# Redesigning a nanobody against a UPF0033 domain protein

The target, a UPF0033 domain-containing protein from Bacillota: MIEVDCLGEICPVPIIRIKENLKSMKSGDSIKVVTDHSCTQQSVMDFFKNKKFKVQCEEVINGVWEITVIKG

The starting nanobody: QVQLVESGGGLVQPRGSLRLSCAASGFVEAIHWILWYRQAPGKEREMVSTINMRLGEINYSDSVKGRFTISRDNAKNTVYLHMNSLKPEDTAVYYCNALGFEGMPWGQGTQVTVSS

In silico complex, binder last:
Amino acid sequence: MIEVDCLGEICPVPIIRIKENLKSMKSGDSIKVVTDHSCTQQSVMDFFKNKKFKVQCEEVINGVWEITVIKG
Amino acid sequence: QVQLVESGGGLVQPRGSLRLSCAASGFVEAIHWILWYRQAPGKEREMVSTINMRLGEINYSDSVKGRFTISRDNAKNTVYLHMNSLKPEDTAVYYCNALGFEGMPWGQGTQVTVSS
């Protein structure tokens, strides 16, 4: 699992970081991003809509999110 | 294909204003975000402002928040970066770029010079 720290980064930096890693990932691999920008949750879901990816988002403490993308 | 062309740079006095344009052409439907970056001599490229073209959300870096605003003209497929209260530290080449599922090339940028 690839883990990326995006605390303090503005949208859409978390999406850029996920996208940069996707080409090196195999089917079933996952990437996790930590962010404090909630707009990235909606943006990630929209970005991967109708693609072969699973997107999971979890607020792990107030204002801090973990976004996981699993390559299908 | 998507193409982005930056324009509107120039020489401006401190505390002055300038408007940059990012004109999009081609398959603009593929664009999810328009991103403004800048790069000053000897420094790393930094993100300045972003706009989600599908959801409408706008972001600014701390270094420009309150001084720069981003807007769009959908009829012209153009995004504007309105720069106010300019400082010598804002001197840089400004680039627009797109984020979509496919990759987008960088343009040549537009030079902004704030005199001292």
């Amino acid at each position: 699992m690839i883990e990326v720290d995006c605390l303090g980064e503005i949208c859409p930096v978390p999406i850029i970081r996920i996208k940069e890693n996707l080409k090196s990932m195999k089917s079933g691999d996952s990437i996790k991003v930590v962010t404090d920008h909630s707009c990235t949750q909606q943006s990630v879901m929209d970005f991967f809509k109708n693609k072969k990816f699973k997107v999971q988002c979890e607020e792990v403490i107030n204002g801090v999110w973990e976004i996981t993308v699993i390559k299908g | 294909q998507v193409q982005l062309v930056e324009s509107g740079g120039g020489l401006v006095q401190p505390r002055g204003s300038l408007r940059l344009s990012c004109a999009a052409s081609g398959f603009v439907e593929a664009i999810h975000w328009i991103l403004w970056y800048r790069q000053a001599p000897g420094k790393e490229r930094e993100m300045v402002s972003t706009i989600n073209m599908r959801l409408g959300e706008i972001n600014y870096s701390d270094s420009v928040k309150g001084r720069f605003t981003i807007s769009r003209d959908n009829a012209k497929n153009t995004v504007y970066l309105h720069m106010n209260s300019l400082k010598p530290e804002d001197t840089a080449v400004y680039y627009c770029n797109a984020l979509g599922f496919e990759g987008m090339p960088w343009g040549q940028g537009t030079q902004v010079t704030v005199s001292s």

The site is largely helical. Target Ile10, Cys11, Pro12, Val13 and Ile16 form a hydrophobic stretch leading to Lys19, while target Gln42, Ser43 and Asp46 offer a polar surface beside Phe47 and Phe48. Numbering is sequential along each chain, with no antibody scheme applied.

Nothing here is measured: structures and binding effects alike are predictions. Each variant makes swaps in the best nanobody so far, called the reference, and is compared with it.

1. Under the Leu35His + Leu55Gly variant, interaction with the target is predicted to be strongly disfavoured. In the reference, binder Leu35 in CDR1 rests against target Pro12, and binder Leu55 in CDR2 against target Gln42 and Ser43. Losing both hydrophobic side chains may be the cause, but the variant cannot be placed reliably, so its contacts are unknown.

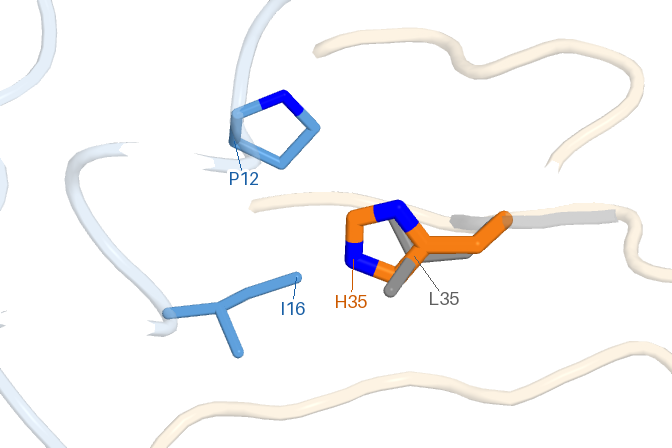
Leu35His overlaid on the reference pose near target Pro12 and Ile16, with the old side chain gray, the new one orange and target residues blue. Each close-up shows one of several predicted models, with close polar atoms joined by dashes; the text goes by what most predictions agree on, which may be fewer bonds.

2. Leu55Gly + Glu57Ile is likely a large setback. Glycine removes the side chain that meets target Gln42 and Ser43, while binder Glu57 only grazes the target to begin with. Again no dependable complex emerges. The shared glycine is a suspect, though it is never tested alone.

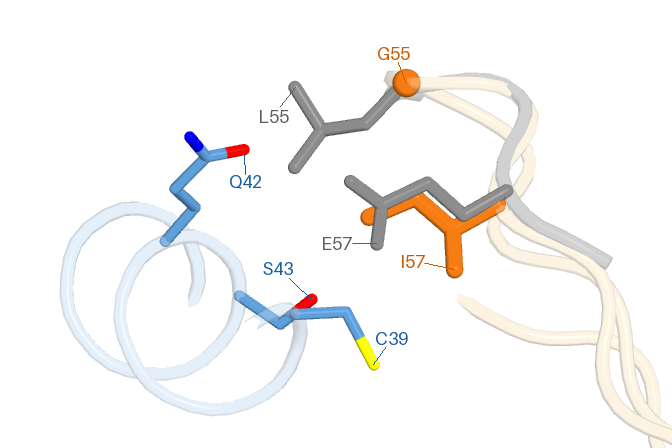
Leu55Gly + Glu57Ile overlaid on the reference pose, with target Cys39, Gln42 and Ser43.

3. Versus the reference, Leu55Phe + Gly100Leu is predicted to bind better. The new ring lies against target Gln42 and Asp46, and the leucine keeps glycine's backbone hydrogen bond to target Lys19. Elsewhere in CDR3, Gly103 replaces Glu102 as a backbone partner of that lysine, Met104 reaches target Ile16, and binder Phe101 leaves target Phe53. Either swap could be responsible, and both carry forward.

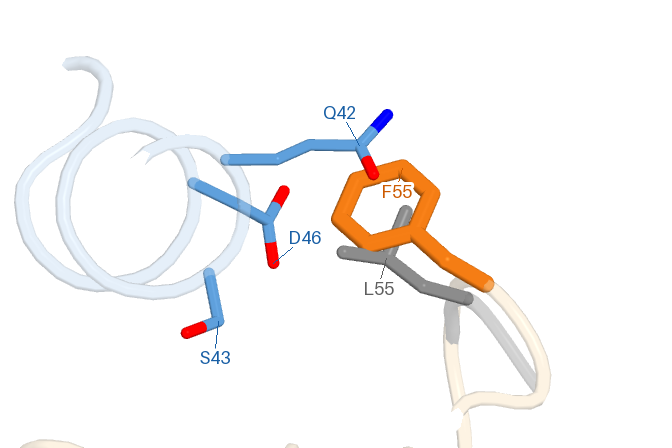
Leu55Phe beside target Gln42, Ser43 and Asp46.

4. Phe55His + Glu57Ile leaves the binder's modelled hold on the target about as it was. Histidine hydrogen-bonds to target Asp46, and isoleucine takes over the glutamate's contact with target Cys39. However, binder His32 and Arg54 lose their respective hydrogen bond and salt bridge to that aspartate, so gains and losses may cancel. The reference stays.

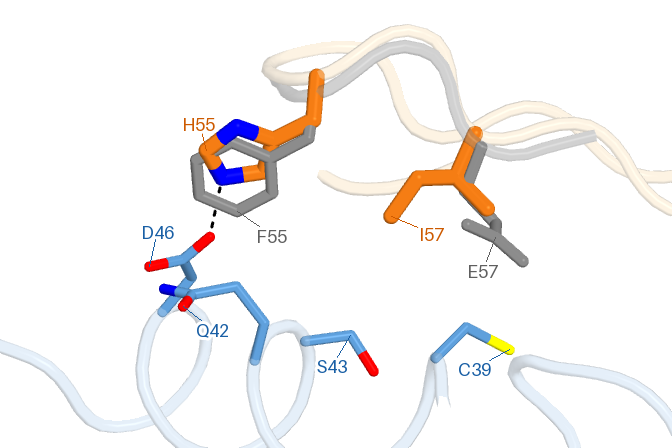
Phe55His + Glu57Ile with target Cys39, Gln42, Ser43 and Asp46.

5. His32Asp + Met104Ser is predicted to weaken binding. A hydrogen bond to target Asp46 gives way to a negative charge beside it, which probably repels. The small serine also gives up methionine's contact with target Ile16. Gains elsewhere, including a hydrogen bond from binder Asn59 to the backbone of target Cys11, apparently fail to compensate.

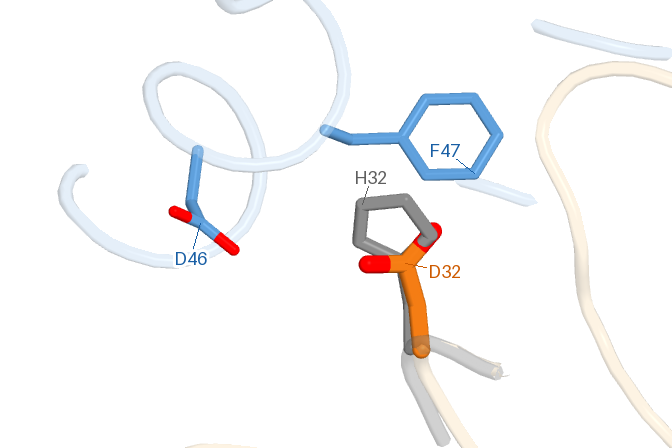
His32Asp beside target Asp46 and Phe47.

6. With Leu35Gln + Gly103Leu, interaction is expected to be strongly disfavoured. Glutamine puts a polar group where leucine meets target Pro12, and the other swap adds bulk where the CDR3 backbone bonds to target Lys19. Either might spoil the fit, but there is no trustworthy bound structure to check.

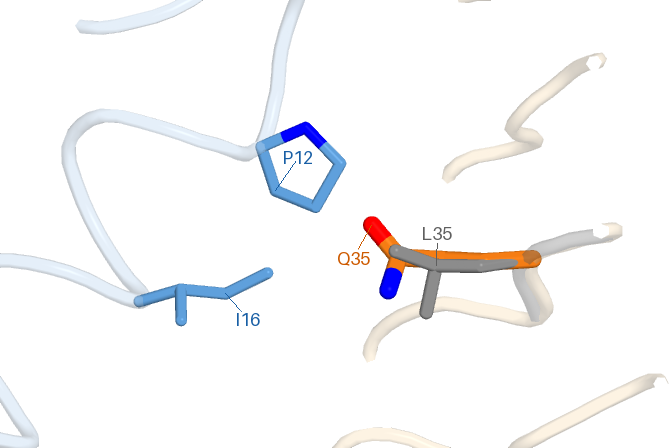
Leu35Gln overlaid on the reference pose, with target Pro12 and Ile16.

7. Trp33Gln + Phe101Leu is likely a major setback. Tryptophan spans target Cys11, Pro12 and Ser43, whereas glutamine keeps only the proline. The leucine retains target Phe47 and gains Phe53, but misses Leu22, Phe48 and Lys51. Binder Leu99 also slips off target Pro12 and Ile16, suggesting a broad loss of buried hydrophobic surface.

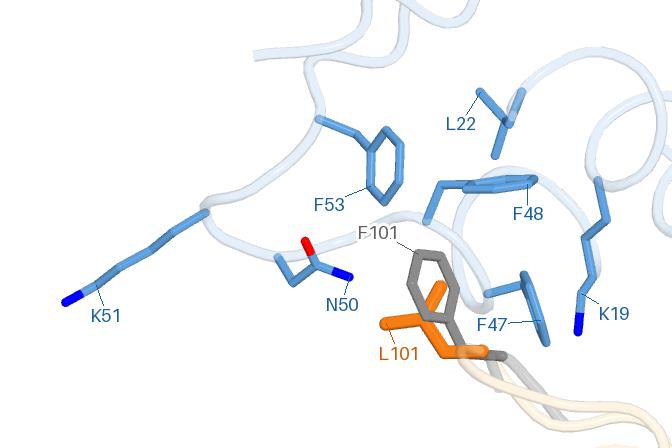
Phe101Leu among target residues including Leu22, Phe47, Phe48 and Phe53.

8. Versus the reference, Arg54Asn + Glu57Leu is computed to bind about equally well. Asparagine replaces the salt bridge to target Asp46 with a hydrogen bond and close contact, while leucine only brushes target Cys39 and Gln42. The salt bridge therefore looks replaceable. Neither swap is kept.

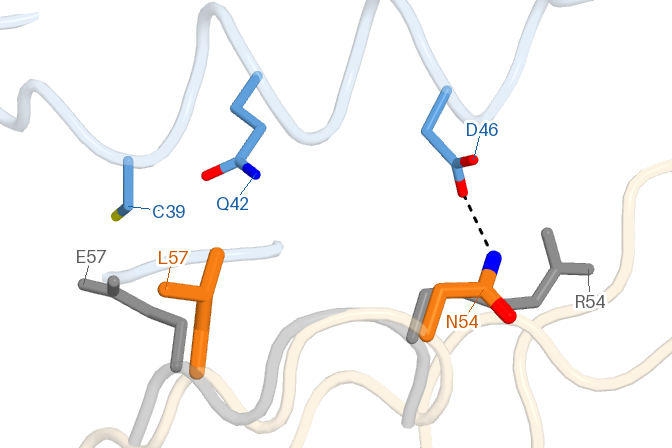
Arg54Asn + Glu57Leu with target Cys39, Gln42 and Asp46.

9. Thr50Asp + Glu102Phe leaves the predicted hold much looser. Binder Thr50 hydrogen-bonds to the backbone of target Cys11 and nestles against Pro12, whereas binder Glu102 hardly engages the target. Burying a charge against that hydrophobic loop could be costly, although the variant's placement is too uncertain to show it.

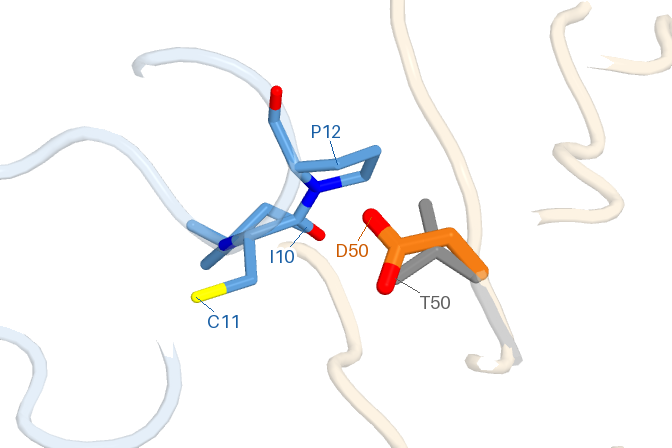
Thr50Asp overlaid on the reference pose, with target Ile10, Cys11 and Pro12.

10. Phe55Val + Phe101Leu is predicted to weaken binding sharply. Valine makes no lasting contact, and leucine keeps only target Phe47, without the backbone bond to Lys19. Binder His32 and Arg54 also let go of target Asp46. The smaller side chains seem unable to cover what the rings did.

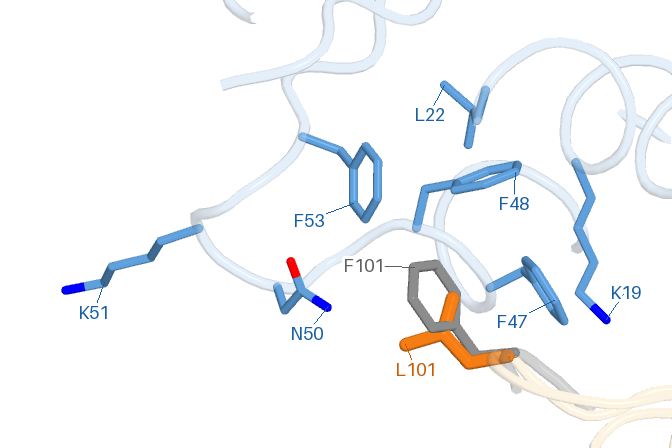
Phe101Leu near target residues including Lys19, Leu22, Phe47 and Phe48.

11. Under the Arg54Val + Glu57Tyr variant, interaction is predicted to be favoured. Valine trades the salt bridge for a snug contact with target Asp46. Tyrosine keeps the contact with target Cys39 and adds a hydrogen bond to Gln42, which neither isoleucine nor leucine could offer. That may explain the gain, though the swaps are not separated. Both enter the reference.

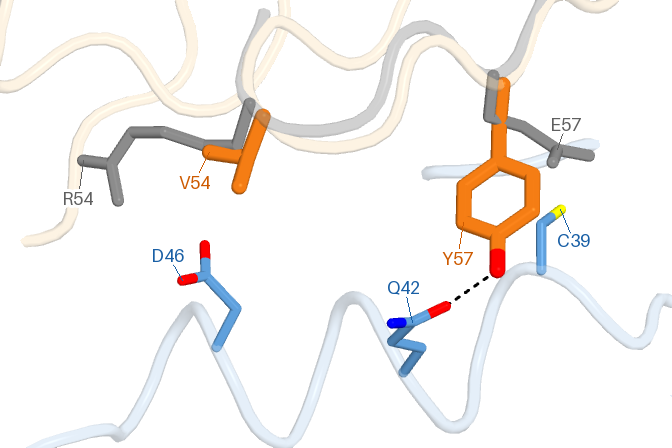
Arg54Val + Glu57Tyr with target Cys39, Gln42 and Asp46.

12. Phe55Leu + Gly103Pro is likely a large setback. Leucine still meets target Gln42 but no longer Asp46, and the backbone bond to target Lys19 disappears with proline, perhaps because its ring constrains the loop. Binder Tyr57 loses its hydrogen bond as well, and binder Met104 leaves target Ile16.

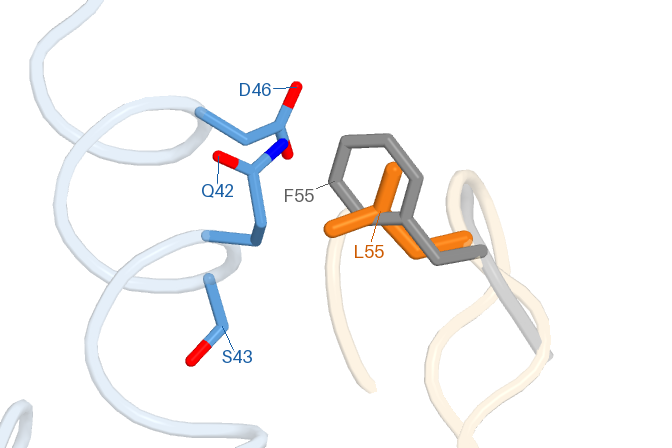
Phe55Leu beside target Gln42, Ser43 and Asp46.

13. Versus the reference, Asn52Val + Leu100Phe is predicted to bind far worse. Valine skims target Ser43 just as asparagine does, and phenylalanine preserves the backbone bond to target Lys19. Binder Gly103 loses its own bond to that lysine, while binder Trp33 gains target Ile15. These modest shifts do not explain so large a drop.

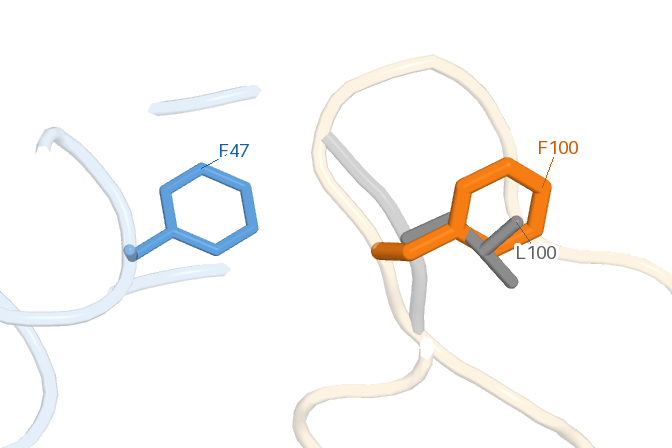
Leu100Phe beside target Phe47.

14. Val54Thr + Leu99Asp leaves the modelled hold looser. Binder Leu99 sits among target Pro12, Ile15, Ile16, Lys19 and Phe47. Aspartate exchanges all that for a salt bridge to the lysine, probably a poor trade in such hydrophobic surroundings. Threonine makes only faint contact with target Asp46, and binder Phe101 loses its links to target Lys19 and Leu22.

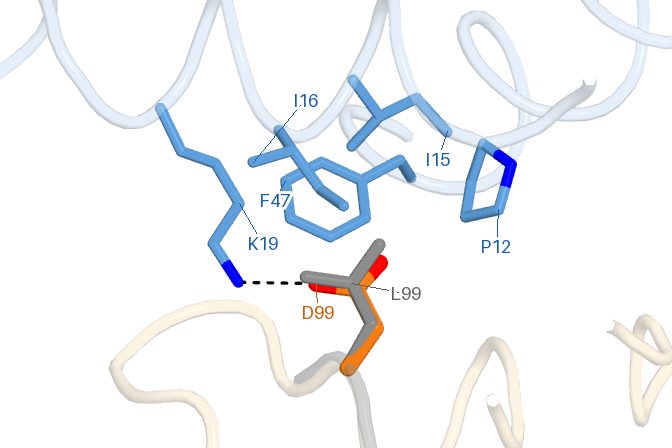
Leu99Asp among target Pro12, Ile15, Ile16, Lys19 and Phe47.

15. Thr50Ala + Phe101Lys is predicted to weaken binding greatly. Alanine lacks a hydroxyl, and the hydrogen bond to target Cys11 goes. The new lysine keeps the backbone bond to target Lys19 and the contact with Phe47, but abandons Leu22, Phe48 and Lys51. Separate anchors appear to suffer together.

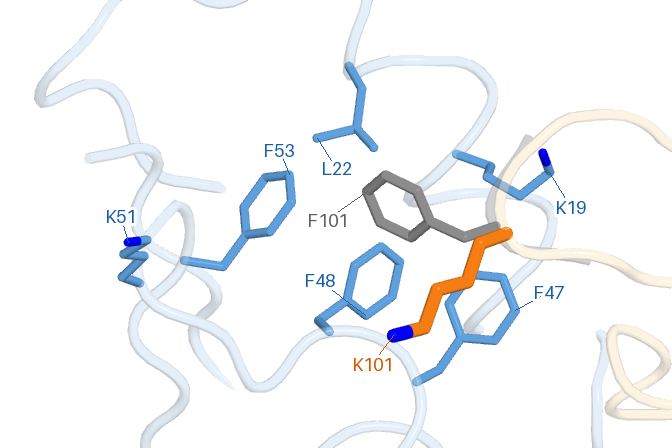
Phe101Lys among target Lys19, Leu22, Phe47, Phe48, Lys51 and Phe53.

16. With Asn52Ser + Phe101Arg, interaction is expected to be disfavoured. Serine drops an already marginal contact with target Ser43. Arginine loses the same contacts as the lysine did, but hydrogen-bonds to the backbone of target Asp46 and Phe47, which may soften the loss. Meanwhile, binder His32 and Val54 disengage from that aspartate.

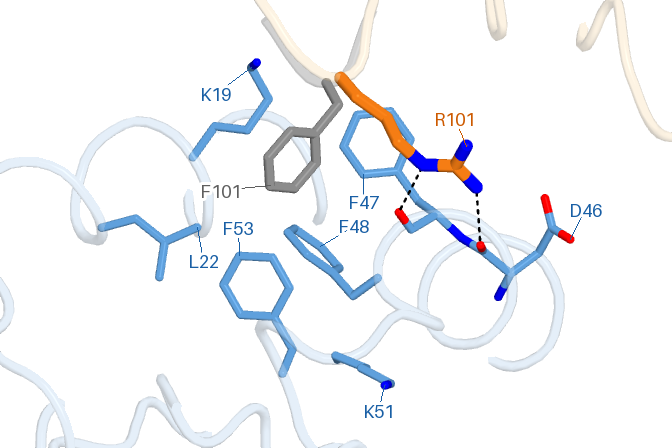
Phe101Arg near target residues including Lys19, Asp46, Phe47 and Phe48.

The best design is variant 11, carrying Arg54Val + Leu55Phe + Glu57Tyr + Gly100Leu. It is predicted to bind far better than the start, with a confidently modelled interface.

Its sequence: QVQLVESGGGLVQPRGSLRLSCAASGFVEAIHWILWYRQAPGKEREMVSTINMVFGYINYSDSVKGRFTISRDNAKNTVYLHMNSLKPEDTAVYYCNALLFEGMPWGQGTQVTVSS

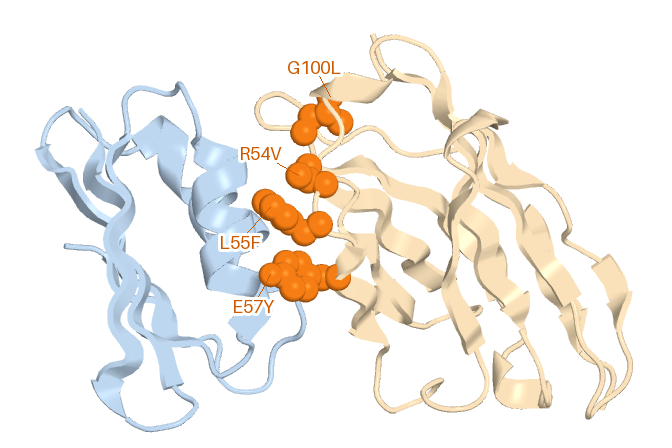
The final complex, with the target pale blue, the binder pale orange and side chains that differ from the start as orange spheres.

So what does this target want? Around target Ile10 to Ile16, the predictions favour hydrophobic cover from binder Trp33, Leu35, Met47, Leu99 and Met104, with binder Thr50 and Asn59 hydrogen-bonding to the backbone of target Cys11. They favour phenylalanine at binder position 101, reaching target Leu22, Phe47, Phe48 and Lys51. Target Lys19 is best met by the backbone of binder Leu100, Phe101 and Gly103.

Along target Cys39 to Asp46, the preferred binder has a hydrogen-bonding histidine at 32, a compact valine at 54, a ring at 55, and a tyrosine at 57 that supplies both surface and a hydrogen bond.

The predictions argue against acidic side chains at binder positions 32, 50 and 99, polar replacements at 33 and 35, small residues at 55, leucine or a positive charge at 101, and leucine or proline at 103. Since every swap comes paired, these preferences are inferences, but together they favour close fit and preserved backbone hydrogen bonds over salt bridges.